Biochemist: The site on this bacterial VOC domain-containing protein is built around an exposed strand where charged and greasy side chains sit side by side. How does an 81-residue minibinder satisfy both, and the backbone too?

The target sequence: MSHVTAYLTTKGAADAIDFYARAFGATESYRLEFEGRVGHAEIVIGETTIMLSDEYAEYGAIAPVTLGGTTVALVLEVPDCEAVFQQAIDAGATLDRPMKDEPYGRGGWLIDPFGHRWNVATMTPDWDPSKMS

The starting binder: MKLTVERKRQVLSGEPIFVVRAEADKIRMSLTVLLREDALQIAAEIRRLYDEAGLSLFEIHRRVRKYIGPESRGEPLRFLQ

Computed backbone of the complex, before any changes:
Amino acid sequence: MSHVTAYLTTKGAADAIDFYARAFGATESYRLEFEGRVGHAEIVIGETTIMLSDEYAEYGAIAPVTLGGTTVALVLEVPDCEAVFQQAIDAGATLDRPMKDEPYGRGGWLIDPFGHRWNVATMTPDWDPSKMS
Amino acid sequence: MKLTVERKRQVLSGEPIFVVRAEADKIRMSLTVLLREDALQIAAEIRRLYDEAGLSLFEIHRRVRKYIGPESRGEPLRFLQ
């Protein structure tokens, strides 16, 4: 079975790991440092492992704040998106787009202090409302 | 080589975790597991590989990573090249 996982480049990866712990309850599972820089780290959020490192421009690992943007966002599905959304803001994330109701769920968008974008959402199961009433 | 096992708590949940840390030769490696017994076994293996087998922490990290979750081969190898 094949798997895909995200690999984030962050300027200040040690600080990013601390932020993700406060914002999203991340637990660092692995960290490898060389000469004071984080060469590789892994954090667990819910059921997913996400990888990250400090910048290594010689290998194409460039942080969003250095590049001036990002083209990929992460979607974090949680049981209580409003609580997690506010928790991330309290940890230092910036509001990008406010919480909004959609037919498939509720969510909002944040930019973390390291320049990565997150959608924090609670998904509504796709079911027939007539069966629920 | 400096080698420790430390009990900590997850930031939000408060649940206990155990962190194995090893440091030598400008390398610092940390592995986190949920059970103290697992942390002690990993620490013992790191100590044995370093003291008895004479391996560097760079070589050791490749061996012990397989005990802690999904394998990541690309970035650590290129980083240490």

Structural biologist: It lays its third strand alongside the target's, hydrogen bonding to the backbone of Ser29, Arg31, Glu33 and Glu35. Its second helix reaches the target's Tyr30, Leu32 and Glu42. All structures and binding effects here are computed, and none has been tested experimentally.

Biochemist: What would you anticipate from the binder changes Gln10→Asn and Leu80→Ala?

Structural biologist: A large predicted decline from the parent sequence, meaning the best design so far. Shorter Asn10 keeps the hydrogen bond to the target's Thr27 but stops packing against it, and the salt bridge from binder Lys26 to Glu35 disappears. Position 80 has no steady contact either way, though neither change is isolated.

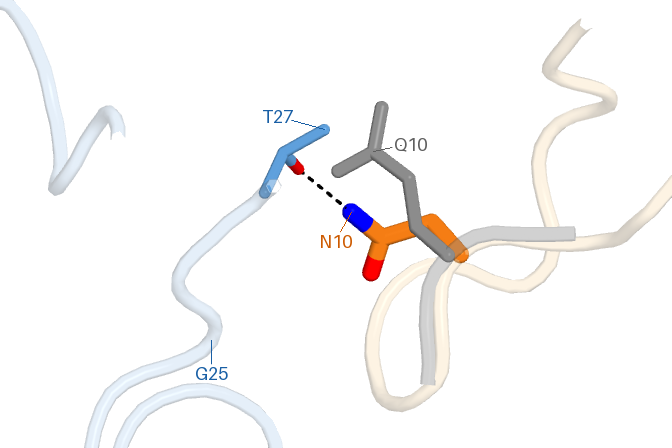
Gln10→Asn near the target's Gly25 and Thr27, with the old side chain gray, the new orange and target residues blue. Each close-up shows one of several predicted models, with close polar atoms joined by dashes; the text goes by what most predictions agree on, which may be fewer bonds.

Biochemist: Would Ile27→Leu with Met29→Leu loosen the grip?

Structural biologist: No, the modeled grip tightens, and this becomes the parent sequence. These strand positions previously touched the target's Phe34 and Tyr30, respectively. Both leucines keep those contacts and add its Leu32, plausibly covering the hydrophobic face more completely.

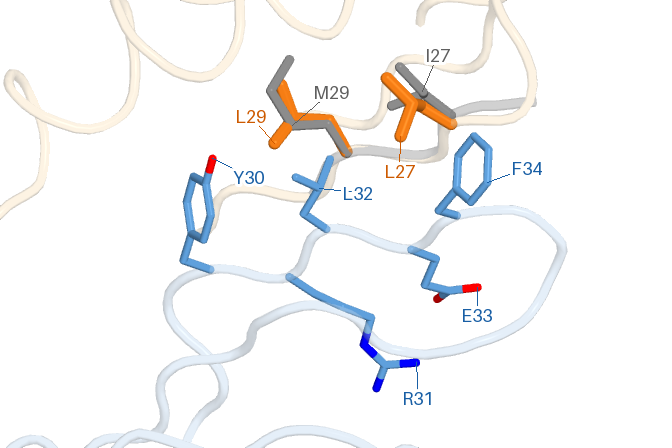
Ile27→Leu and Met29→Leu beside the target's Tyr30, Leu32 and Phe34.

Biochemist: How would binding shift with Arg65→His and Ile68→Ala?

Structural biologist: It is predicted to strengthen, so both are carried forward. On the second helix, Arg65 made a salt bridge to the target's Glu42 and a hydrogen bond to His40. His65 instead packs against Glu42 and hydrogen bonds to it. Both positions still touch the target's Tyr30, whose backbone gains a hydrogen bond from binder His61. Smaller side chains may let the helix settle better.

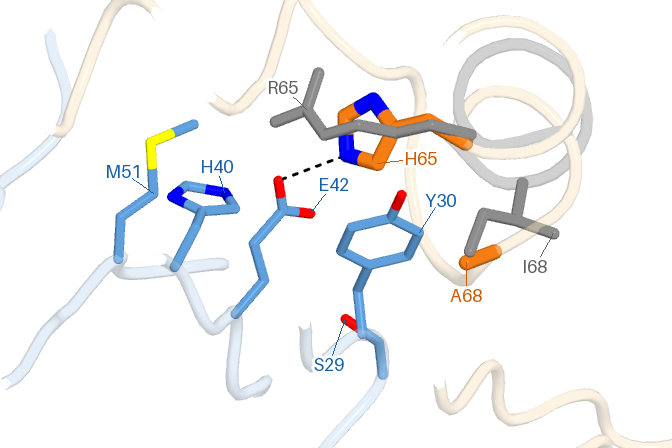
Arg65→His and Ile68→Ala near the target's Tyr30, His40 and Glu42.

Biochemist: Which way does binding move with Leu12→Met and Leu29→Glu?

Structural biologist: Sharply downward in the prediction. Met12, in a loop, adds the target's Gln87 to its Gly25 contact. Glu29 hydrogen bonds to the target's Tyr30 but puts a carboxylate against Leu32, and His61 loses its backbone bond. Burying that charge is the likelier cost.

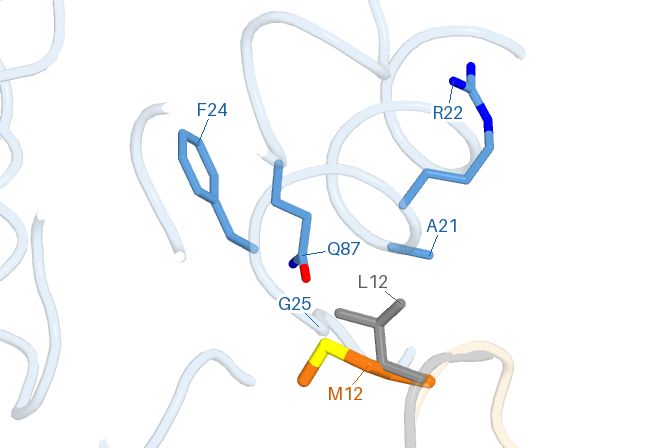
Leu12→Met near the target's Gly25 and Gln87.

Biochemist: Is binding increased, decreased or unchanged by Leu27→Ser with Leu31→Phe?

Structural biologist: Greatly decreased, as modeled. Little Ser27 loses the target's Leu32 and only grazes Phe34, while Phe31 touches Tyr30 as leucine did. The binder shifts position, so lost hydrophobic cover, ring bulk or both may be responsible.

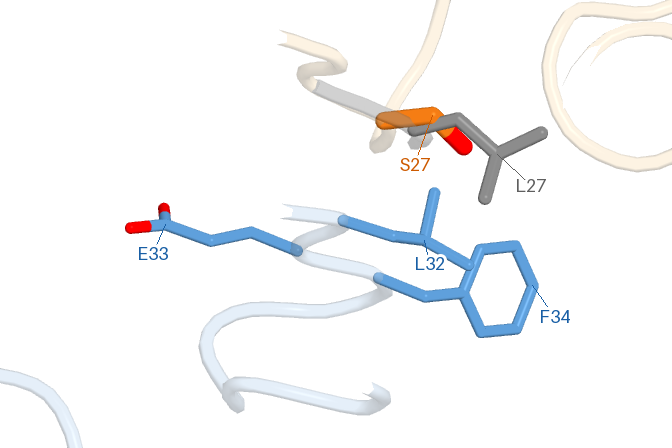
Leu27→Ser beside the target's Leu32, Glu33 and Phe34.

Biochemist: How does the Pro76→Tyr, Phe79→Tyr variant compare with the parent sequence?

Structural biologist: Its predicted affinity matches closely, and the parent sequence stays. Neither loop position holds a steady target contact before or after.

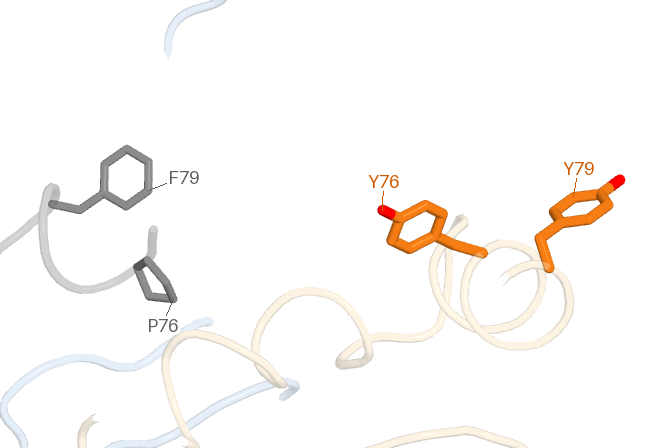
Pro76→Tyr and Phe79→Tyr, with the old binder overlaid on the new pose and no target residue close enough to draw.

Biochemist: What do you expect from Leu27→Glu with Leu80→Ala?

Structural biologist: A steep computed decline. Glu27 keeps the target's Phe34 but loses Leu32, and binder Lys26 loses its salt bridge. Ala80 also gives up contacts with the target's Gly39 and His40, which Leu80 makes in this parent sequence. An acid probably suits the greasy patch poorly, but either change could contribute.

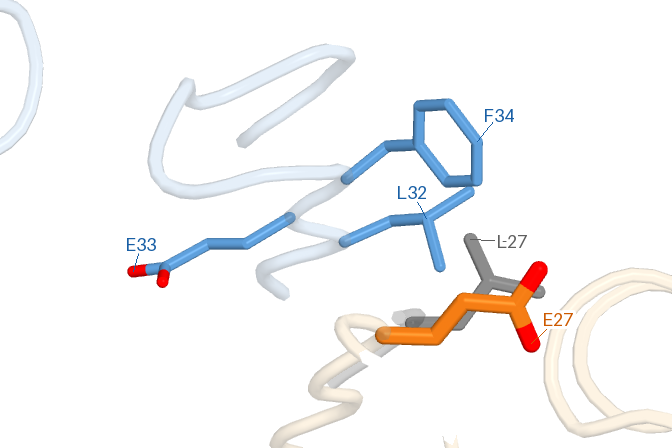
Leu27→Glu beside the target's Leu32, Glu33 and Phe34.

Biochemist: Would Leu80→Met alone cost any grip?

Structural biologist: No, the predicted grip holds level, and Leu80 stays. Methionine also loses the target's Gly39 and His40, suggesting those contacts are dispensable.

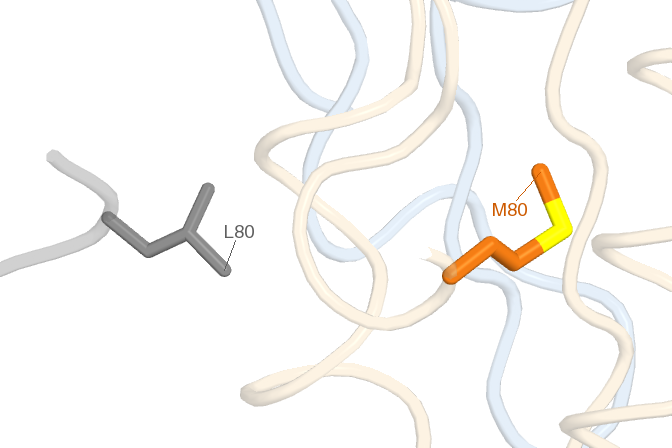
Leu80→Met, with the old binder overlaid on the new pose and no target residue close enough to draw.

Biochemist: How would Arg28→Phe with Ala68→Ser shift binding?

Structural biologist: The models say it weakens. Phe28 keeps the backbone bond to the target's Glu33 and packs against Arg31 and Glu33, but cannot make arginine's salt bridge. Ser68 merely brushes Tyr30, where alanine packed. This pair alone cannot separate the two losses.

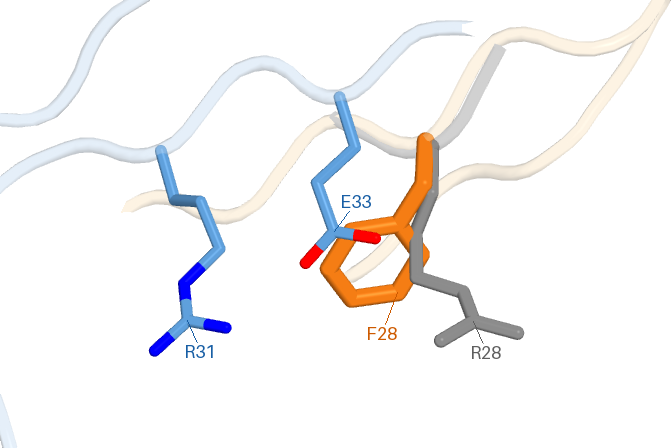
Arg28→Phe beside the target's Arg31 and Glu33.

Biochemist: And the direction for Leu12→Gln with Lys26→Asp?

Structural biologist: Downward, by prediction. Gln12 still touches the target's Gly25. Asp26 loses both the salt bridge and the backbone bond to the target's Glu35 and sets like charges together, so repulsion is a reasonable suspect.

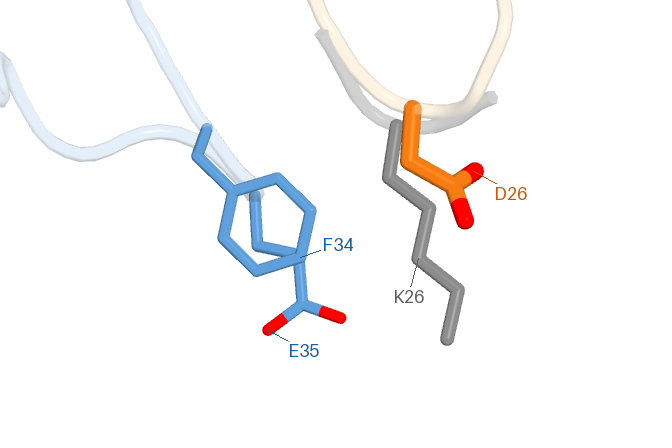
Lys26→Asp beside the target's Phe34 and Glu35.

Biochemist: How would you classify Ala53→Arg?

Structural biologist: Predicted binding is essentially unchanged, and Ala53 stays. Neither side chain on this first helix finds a steady partner on the target.

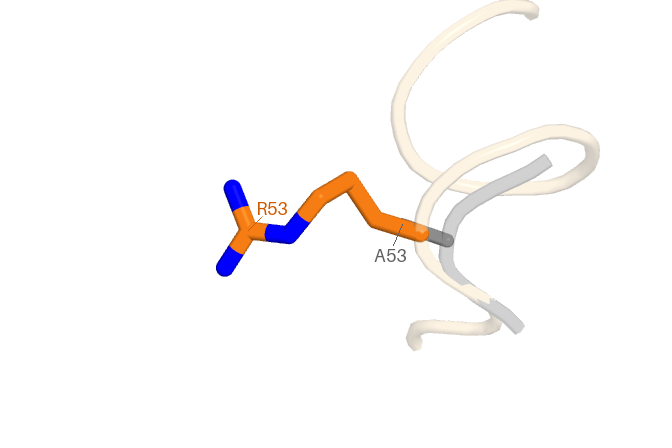
Ala53→Arg, with no target residue close enough to draw.

Biochemist: How does Pro70→Leu compare?

Structural biologist: It outperforms the parent sequence in predicted affinity and replaces it. The loop proline touched only the target's Val44, whereas leucine spans Val44 and Thr27. Its longer reach probably covers more nonpolar surface, including threonine's methyl group.

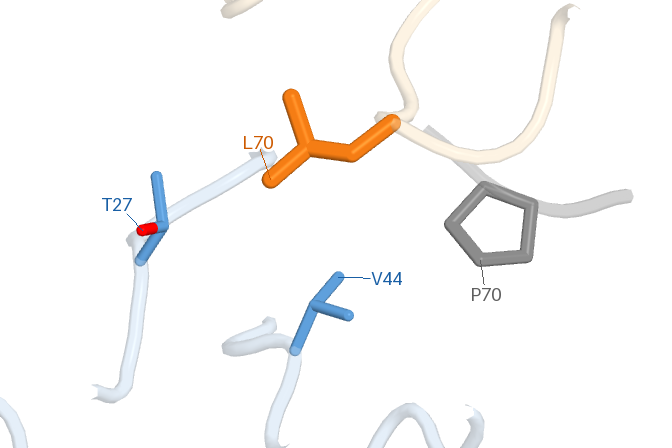
Pro70→Leu near the target's Thr27 and Val44, with the old binder overlaid on the new pose.

Biochemist: What would you anticipate from Ile17→Leu?

Structural biologist: Essentially no predicted difference, so Ile17 remains. From the second strand, either isomer only skims the target's Thr27.

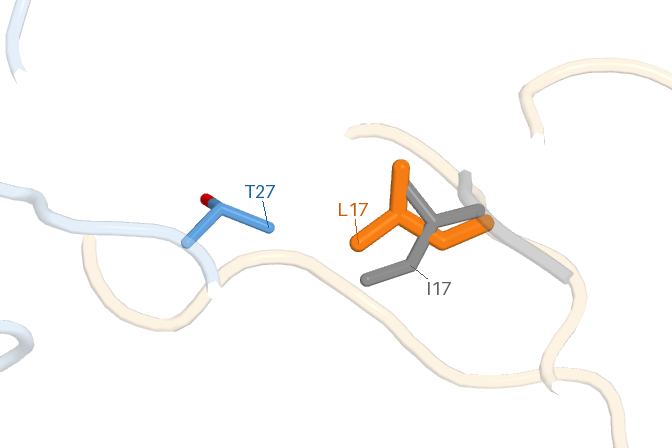
Ile17→Leu near the target's Thr27.

Biochemist: Would Leu27→Val with Leu31→Phe lose grip?

Structural biologist: Yes, the modeled grip loosens greatly. Valine reaches the target's Phe34 but not Leu32, while Phe31 still touches Tyr30. The binder's Lys26 salt bridge and His61 backbone bond vanish too. Both variants containing Phe31 also shorten position 27, so the cause stays ambiguous.

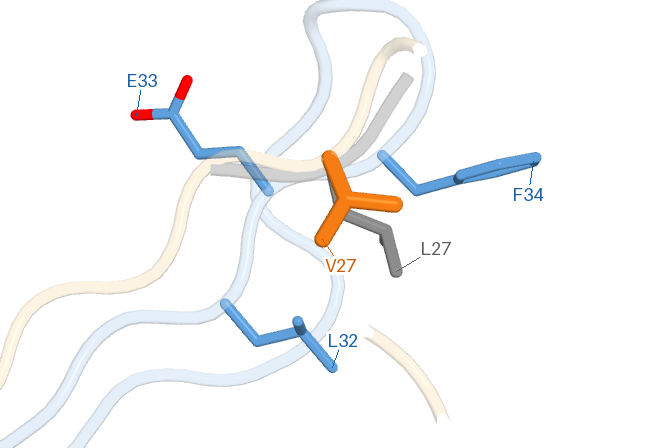
Leu27→Val beside the target's Leu32, Glu33 and Phe34.

Biochemist: How does binding respond to Leu27→Phe with Ser30→Ala?

Structural biologist: It is not expected to shift much, and neither is kept. Like leucine, Phe27 covers the target's Leu32 and Phe34. Ala30 retains the backbone bond to Arg31, which needs no hydroxyl.

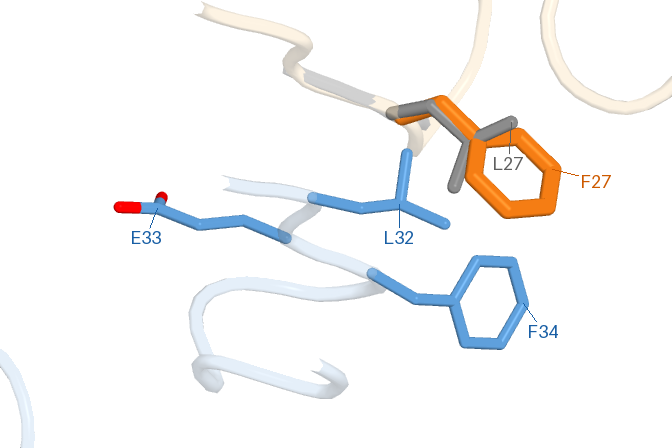
Leu27→Phe beside the target's Leu32, Glu33 and Phe34.

Biochemist: Which direction with Ser30→Asp and Glu71→Thr?

Structural biologist: Predicted binding stays about flat, leaving the parent sequence in place. Asp30 keeps the backbone bond to the target's Arg31 and sits near its Glu28, a like charge that seems tolerated. Loop position 71 has no steady contact either way.

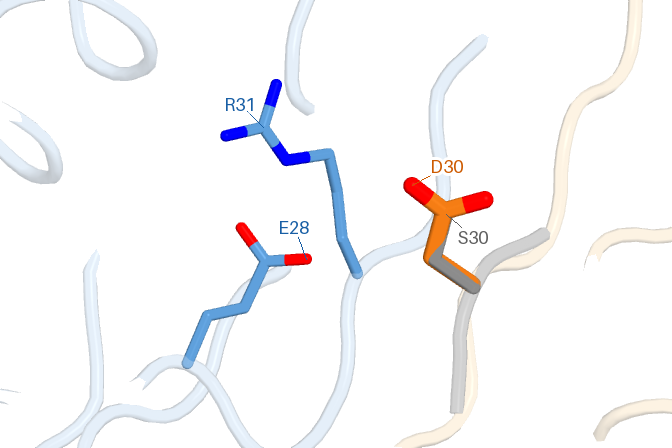
Ser30→Asp near the target's Glu28 and Arg31.

Biochemist: Does Ala68→Ser alone raise binding, lower it or leave it?

Structural biologist: It leaves it about the same in the models, and Ala68 stays. Serine again just brushes the target's Ser29 and Tyr30, so alanine's packing on Tyr30 seems to matter little.

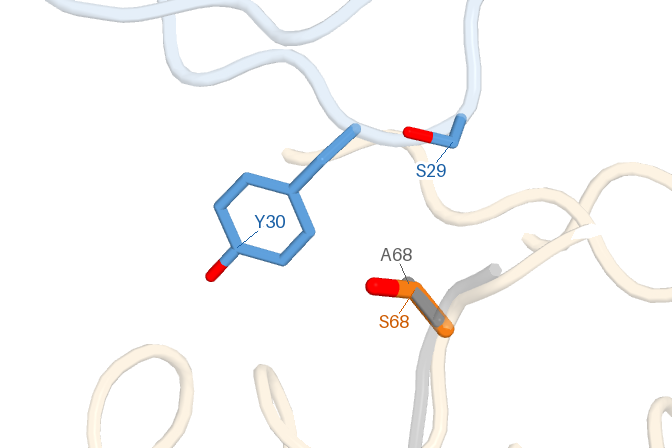
Ala68→Ser near the target's Ser29 and Tyr30.

Biochemist: How does Arg28→Phe with Leu29→Ile compare?

Structural biologist: It roughly equals the parent sequence in predicted affinity and is not adopted. Phe28 again trades the salt bridge with the target's Glu33 for packing on Arg31. Ile29 only grazes Tyr30 and Leu32, and binder Leu27 loses Leu32. The contacts don't explain this tolerance, but the salt bridge appears not to be essential.

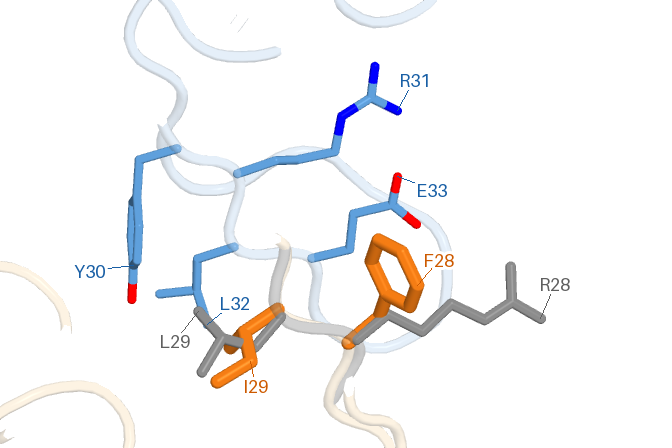
Arg28→Phe and Leu29→Ile beside the target's Tyr30, Arg31, Leu32 and Glu33.

Biochemist: What do you expect from Leu12→Ile?

Structural biologist: About the same computed binding, so Leu12 stays. Both isomers rest against the target's Gly25.

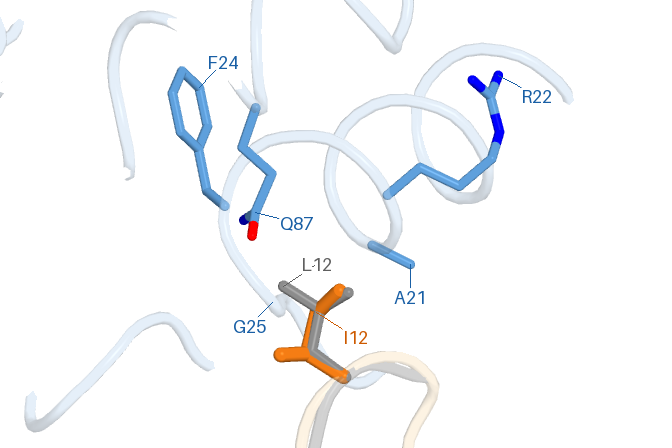
Leu12→Ile near the target's Phe24, Gly25 and Gln87.

Biochemist: Which design comes out best?

Structural biologist: The one carrying Ile27→Leu, Met29→Leu, Arg65→His, Ile68→Ala and Pro70→Leu. It is predicted to bind far better than the start, with a confidently modeled interface.

Its sequence: MKLTVERKRQVLSGEPIFVVRAEADKLRLSLTVLLREDALQIAAEIRRLYDEAGLSLFEIHRRVHKYAGLESRGEPLRFLQ

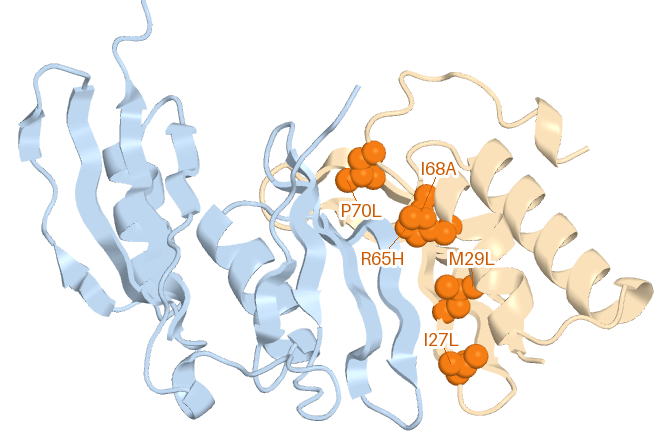
The whole final complex, with the target pale blue, the binder pale orange and side chains that differ from the start as orange spheres.

Biochemist: So what does this target want from a binder?

Structural biologist: The predictions favor backbone pairing along binder positions 26 to 32, with hydrophobic cover over the target's Tyr30, Leu32 and Phe34. That means leucine or phenylalanine at binder position 27, and leucine at 29 and 31. They also favor His61 and His65 around the target's Tyr30 and Glu42, a small residue at 68, and Leu70 across Thr27 and Val44. Keep the binder's Gln10 against Thr27 and its Lys26 by Glu35, while position 30 is more forgiving.

Avoid acids at binder positions 26, 27 and 29 and short side chains at 27, and be wary of Asn10, Phe31 and Ala80. Each of those warnings comes from paired changes, so each remains an inference.